Changing a minibinder against a Bacillales reverse transcriptase-like protein

Target, the reverse transcriptase-like protein: MEVFVDGASAGNPGPSGAGIVLKAEGIYEQFAIPLAVMTNHEAEFIAIKLGLEEAIKKQATLIRLYSDSKVAIEAIHKRHAKNPLFKPHLEAILEMADSFELFFAEWRNVSQNKQADQLARQAIKKQKQPGVK

Starting binder: QEEEEEEENENERLFGRYVRTLPNGDILTIKMFRKKSGRYRANIALNKADGGMIVAFINVPTLDLLLRTVELVREYLQ

Modelled complex:
């Protein structure tokens, strides 16, 4: 299963959102999830966490995670984050990653992650006021 | 410098580590662990010359399955 994620923040910190795309044989699902006020880096970690939770619900055993956050991908590689805002999210991410038989995490620039980026921005707009400004 | 620390802890032991620079300048790192549970884990990283990164985690019940899966991932990444 391919899992594309993006976290977005309006104002950094600001109102935030998570975009998630799940792709597998016979599966194509999209999520636009509103988040609280936070930084874009924190939103990126939460988007990964939520994307893996959805993949587990689909009973996936092989995961290919794509993110445009080098900070998050590197933290997953090192299995460590010093920032206390990231630590609890990273711990949940690693627990889920270790539950799969095979887990890939790959950095992708934003141009290669457009659908997840659009969903994250839609989630921000849903919080404020659809159709206003 | 020792900034990339081993992930060895009281629940698992590192038993294999490979680092190779590929012809295109990418760096492949493989670390293999045996867990106290008797299961096996591997961390594979491909640090791309252009600054990209691919990480793979493998979690399987036997050494034989670990070694076969590590080889498949290594071939896939190249």
């Amino acid at each position: 299963m391919e899992v594309f994620v993006d976290g977005a923040s309006a104002g950094n910190p600001g109102p935030s959102g998570a975009g998630i795309v799940l792709k597998a044989e016979g599966i194509y699902e999209q999520f636009a999830i509103p988040l609280a006020v936070m930084t874009n880096h924190e939103a990126e970690f939460i988007a990964i966490k939520l994307g893996l939770e959805e993949a587990i619900k689909k009973q996936a055993t092989l995961i290919r995670l794509y993110s445009d956050s080098k900070v998050a991908i590197e933290a997953i590689h090192k299995r460590h984050a010093k920032n206390p805002l990231f630590k609890p999210h990273l711990e949940a991410i690693l627990e889920m990653a270790d539950s799969f038989e095979l887990f890939f995490a790959e950095w992708r620039n934003v141009s290669q992650n457009k659908q997840a980026d659009q969903l994250a921005r839609q989630a921000i707009k849903k919080q404020k006021q659809p159709g206003v400004k | 410098q020792e900034e990339e620390e081993e992930e060895e802890n009281e629940n698992e032991r590192l038993f294999g580590r490979y680092v190779r620079t590929l012809p295109n300048g990418d760096i492949l790192t493989i670390k293999m662990f045996r867990k106290k549970s008797g299961r096996y884990r591997a961390n594979i990283a491909l640090n791309k010359a252009d600054g990209g990164m691919i990480v793979a985690f493998i979690n399987v019940p036997t050494l034989d399955l670990l070694l076969r899966t590590v080889e498949l991932v290594r071939e896939y990444l190249q």

Every structure and outcome here was predicted by computer, with nothing measured in a lab.

1. F57Q, in the binder's fourth strand, made the modelled interface deteriorate sharply. F57 had rested against target I76, R79, L94, A97 and F103. Glutamine kept the backbone hydrogen bond to F103 and added a hydrogen bond to R79, but packed only against F103. Binder N43 also gained a bond to the backbone of target H77. These polar gains apparently could not replace an aromatic ring in a largely hydrophobic pocket.

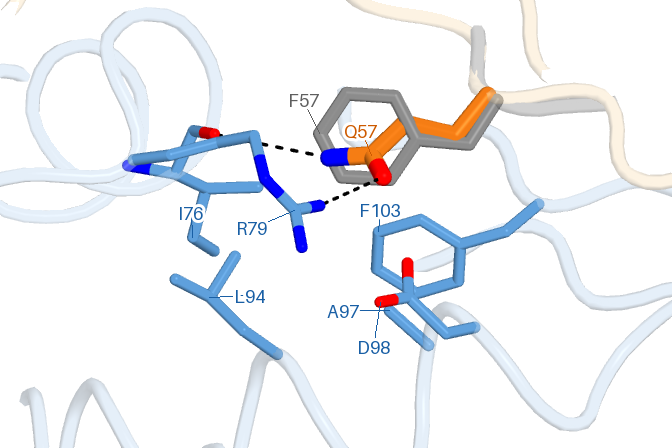
F57Q near target I76, R79, L94, A97 and F103, with the old side chain gray, the new one orange and target residues blue. Throughout, dashed lines are the polar contacts of just the one model drawn; some don't hold up in repeat predictions, and the text doesn't count them.

2. With E7R/L77V, the modelled interface deteriorated severely, and the binder could not be placed reliably. E7, in a binder loop, had formed a salt bridge with target R79, while L77, in the binder's helix, had grazed target F104. Charge repulsion or a shortened helix side chain might have been responsible, but the two were not separated.

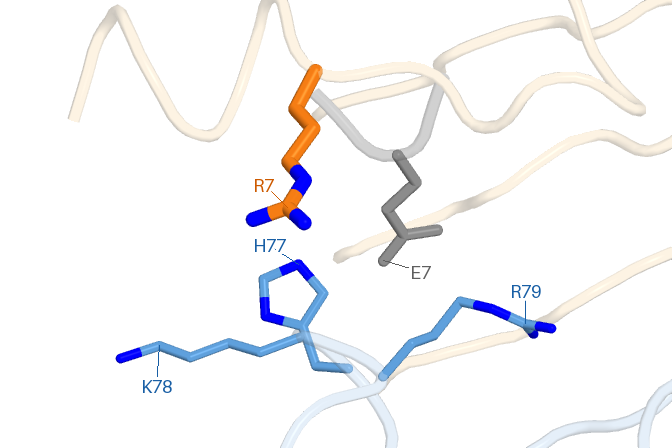
E7R near target H77, K78 and R79, with the candidate laid onto the earlier pose.

3. E7A left the modelled interface essentially unchanged. Alanine gave up the salt bridge to target R79 and made no lasting contact, so that charge pair seemed dispensable.

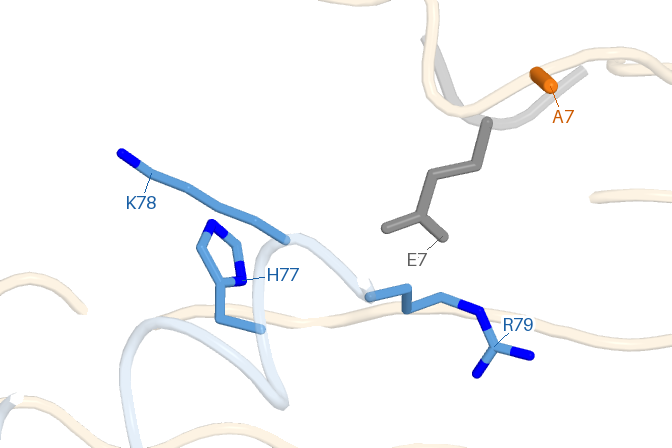
E7A near target H77, K78 and R79.

4. A56V, in the fourth strand, improved the modelled interface and gave the new working design. Both residues packed against target F104, while binder V73 lost its packing on target L102 and F104. Valine suits β-strands and offers an aromatic ring more nonpolar surface, which may have helped, though the contacts alone did not explain the gain.

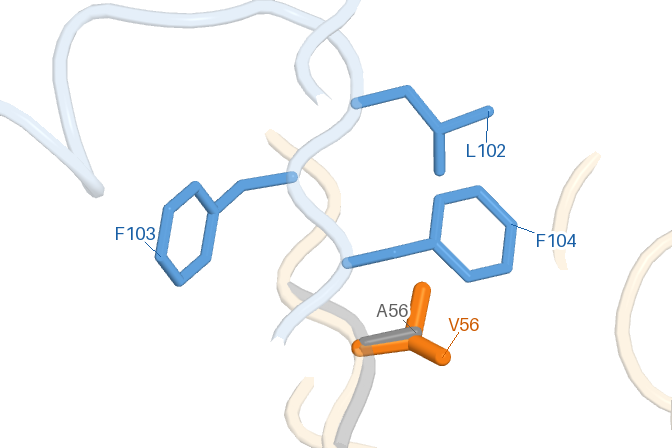
A56V near target L102, F103 and F104.

5. R41E/V60R brought a steep deterioration, leaving no dependable modelled pose. R41, in the binder's third strand, had packed against target R79 despite their like charges, and V60, in the fourth, had held no stable contact. Glutamate might have been expected to attract R79, but any such benefit was not evident in this pairing.

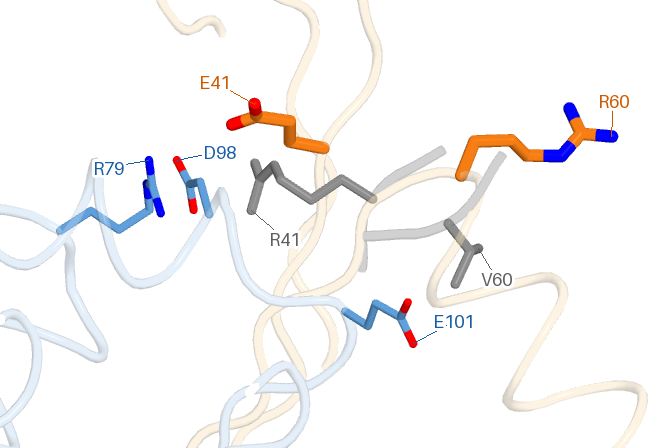
R41E/V60R near target R79, D98 and E101.

6. The modelled interface deteriorated heavily with F57V/V73L, and the binder's position became uncertain. Valine probably lacked the reach of F57 into the pocket around target I76, L94 and F103. However, enlarging the binder's helix residue V73, which had only brushed target L102 and F104, could also have contributed.

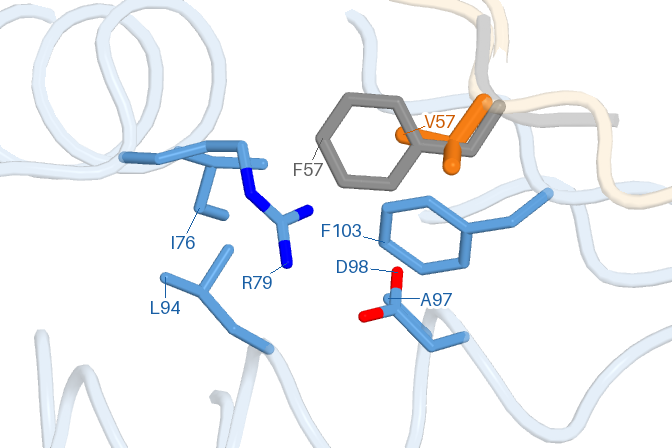
F57V near target I76, R79, L94, A97 and F103.

7. M53L/N59R, both in the fourth strand, caused a large deterioration of the modelled interface. Leucine kept methionine's packing on target I73 and E74 and its backbone bond to W107, but lost H77. Arginine preserved asparagine's hydrogen bonds to the backbones of target D98 and E101 and added packing on D98, while binder V73 regained target F104. So much was retained that the contacts offered no clear explanation.

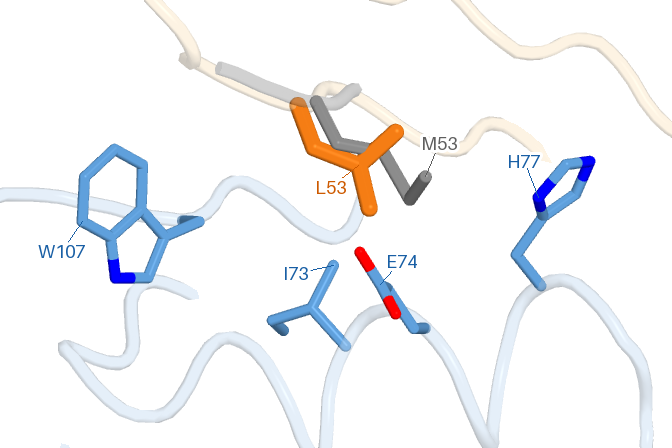
M53L near target I73, E74, H77 and W107.

8. E4D made no appreciable difference to the modelled interface. Neither acidic side chain engaged the target consistently from this loop near the binder's N-terminus.

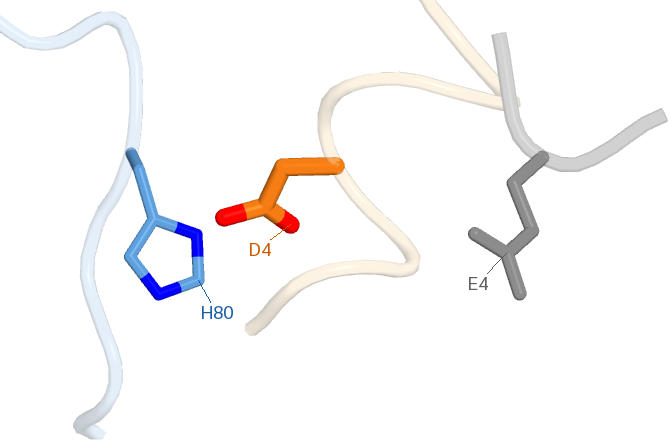
E4D near target H80, with the earlier binder laid onto the new pose.

9. Under G52L/M53K, at the start of the fourth strand, the modelled interface deteriorated greatly. G52 had lightly touched target W107, whereas leucine found no regular partner. Lysine lost methionine's packing on target I73 and E74 and the backbone bond to W107, merely grazing H77. Binder A45 and I54 also lost their respective contacts with target H77 and E106. Replacing flexible glycine, putting a charge against I73, or both may have loosened this end of the strand.

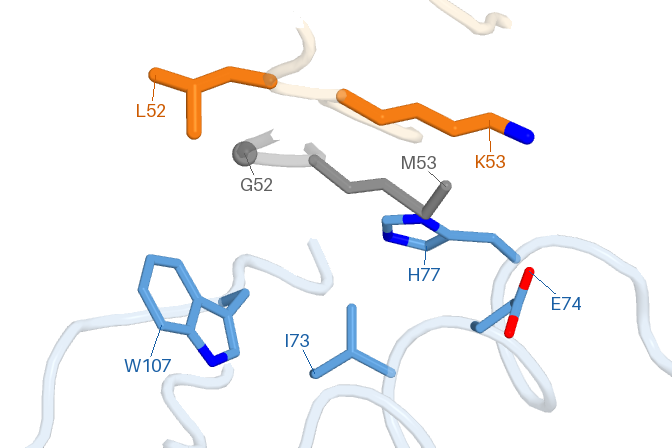
G52L/M53K near target I73, E74, H77 and W107.

10. V55W/T69I made the modelled interface deteriorate badly, with no trustworthy placement. V55, in the fourth strand, had packed on target H77 and bonded to A105 backbone to backbone. T69, in the binder's helix, had only skimmed target L102. Tryptophan may have been too bulky beside the paired strands, although its effect was not isolated.

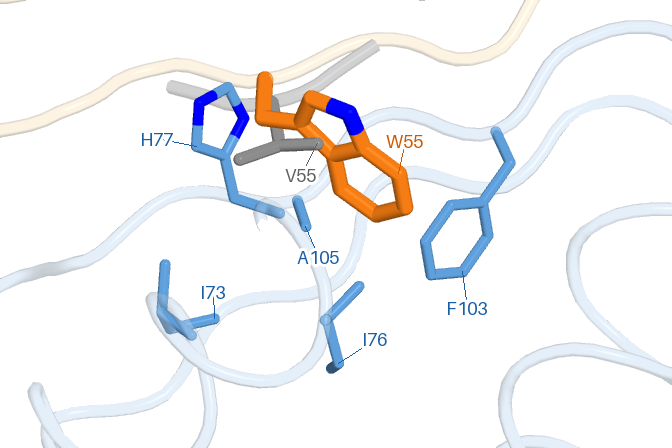
V55W near target I73, I76, H77, F103 and A105.

11. N43A, in the third strand, produced a clear but more moderate deterioration of the modelled interface. Asparagine's light contacts with target H77 and R79 disappeared, as did the packing of binder F57 on R79. The polar amide may have helped seat this edge of the pocket.

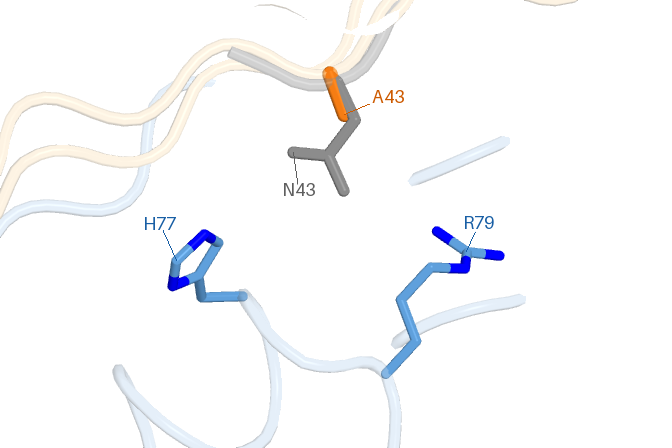
N43A near target H77 and R79.

12. The modelled interface held level with N47Q, also in the third strand. Neither amide made a persistent target contact, and binder M53 lost its packing on target E74 at no evident cost.

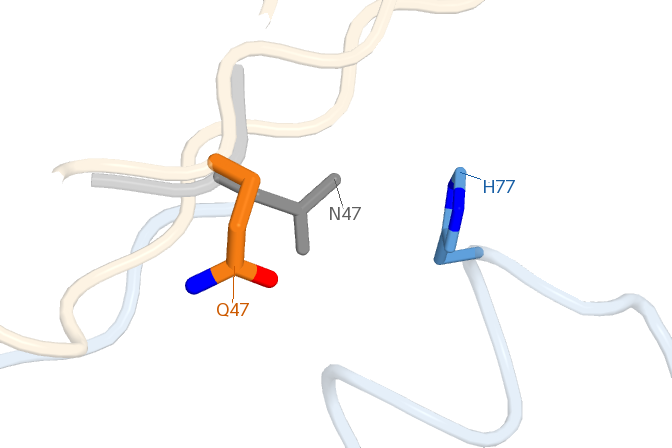
N47Q near target H77.

13. M53W/V55I led to a major deterioration of the modelled interface. Tryptophan kept target I73 and E74 but exchanged H77 for K70, while isoleucine kept H77 and added I73. The backbone bonds to target W107 and A105 survived. The contacts did not account for the loss, though two larger side chains on the same face of the strand may have crowded the target's helix.

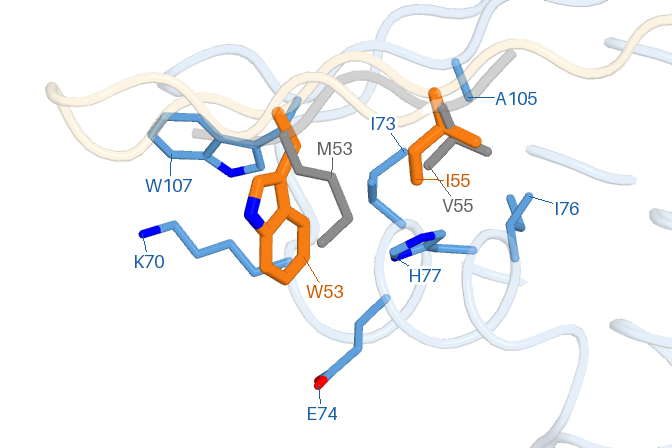
M53W/V55I near target K70, I73, E74, H77, A105 and W107.

14. With N47R/M53L, the modelled interface improved, and this candidate became the working design, retaining A56V. Where N47 had made no lasting contact, arginine formed a salt bridge with target E74 and a hydrogen bond to H77. Leucine again packed on target I73 and E74 and kept the backbone bond to W107, while giving up H77. Arginine's reach and charge plausibly supplied what glutamine had lacked, but neither change was tested alone. The result also suggested that N59R had been the liability in candidate 7.

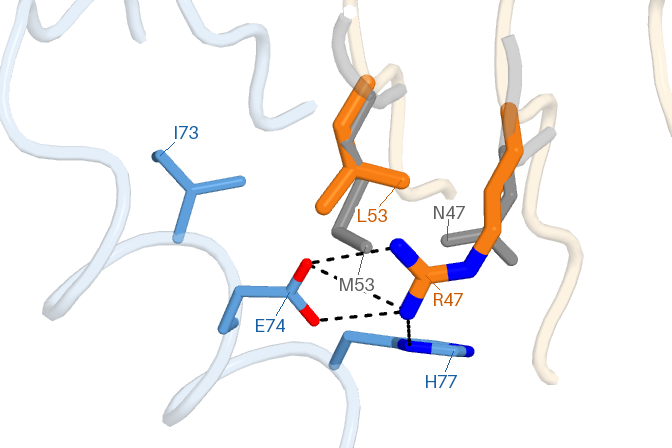
N47R/M53L near target I73, E74 and H77.

15. E6Q kept the modelled interface about where it was. This binder loop position had no consistent target partner with or without its charge. Binder R41 lost its packing on target R79, and binder N43 its hydrogen bond to the H77 backbone, suggesting that neither contact was essential here.

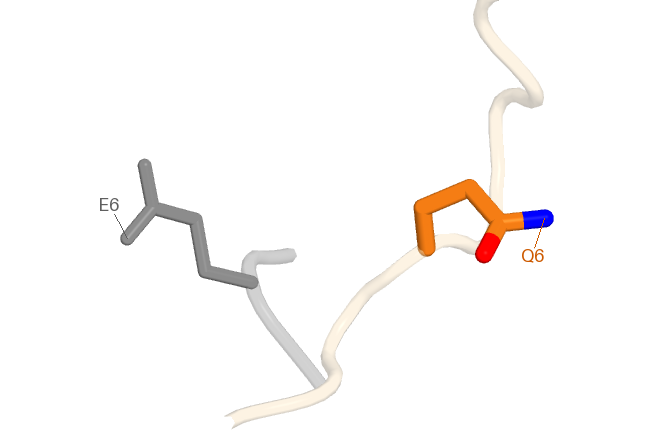
E6Q, with the earlier binder laid onto the new pose and no target residue close enough to draw.

16. E4D/F57Q made the modelled interface deteriorate drastically. Binder position 4 remained unengaged. Glutamine at 57 kept its packing and backbone bond with target F103 but lost I76, R79, L94 and A97. Since E4D alone had been neutral and F57Q alone very damaging, the loss of the ring was the likely cause.

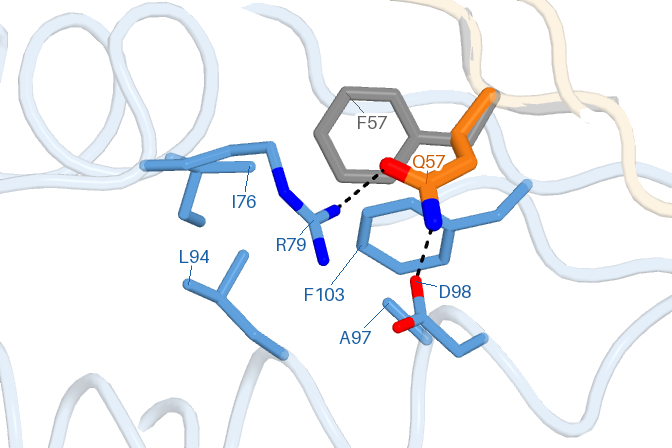
F57Q near target I76, R79, L94, A97 and F103.

The best design was candidate 14, carrying N47R/M53L/A56V. Its modelled interface was confidently predicted and far better than the starting one.

Final binder: QEEEEEEENENERLFGRYVRTLPNGDILTIKMFRKKSGRYRANIALRKADGGLIVVFINVPTLDLLLRTVELVREYLQ

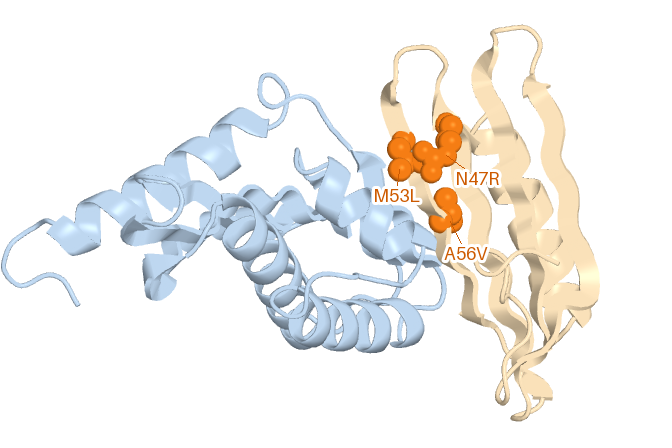
The final complex, with the target pale blue, the binder pale orange and the side chains changed from the start as orange spheres.

For this target, the predictions favor a binder strand that pairs with the target's own, with binder positions 53, 55, 57 and 59 bonding to the backbones of target W107, A105, F103 and E101. The clearest side-chain preference is phenylalanine at 57, filling the pocket of target I76, R79, L94, A97 and F103. On the strand's other face, valine is preferred to alanine at 56 against target F104, which binder Y76 also contacts. Beside the target's helix, the predictions favor modest hydrophobic residues, leucine or methionine at 53 and valine at 55, along with asparagine at 43. Arginine at 47, reaching target E74 and H77, was favorable in combination with L53.

The predictions argue against glutamine at 57 and alanine at 43. They also discourage tryptophan at 53 or 55, lysine at 53, valine at 57 and arginine at 59, though each was seen only alongside another change. The single changes at binder loop positions 4, 6 and 7 offered no predicted gain.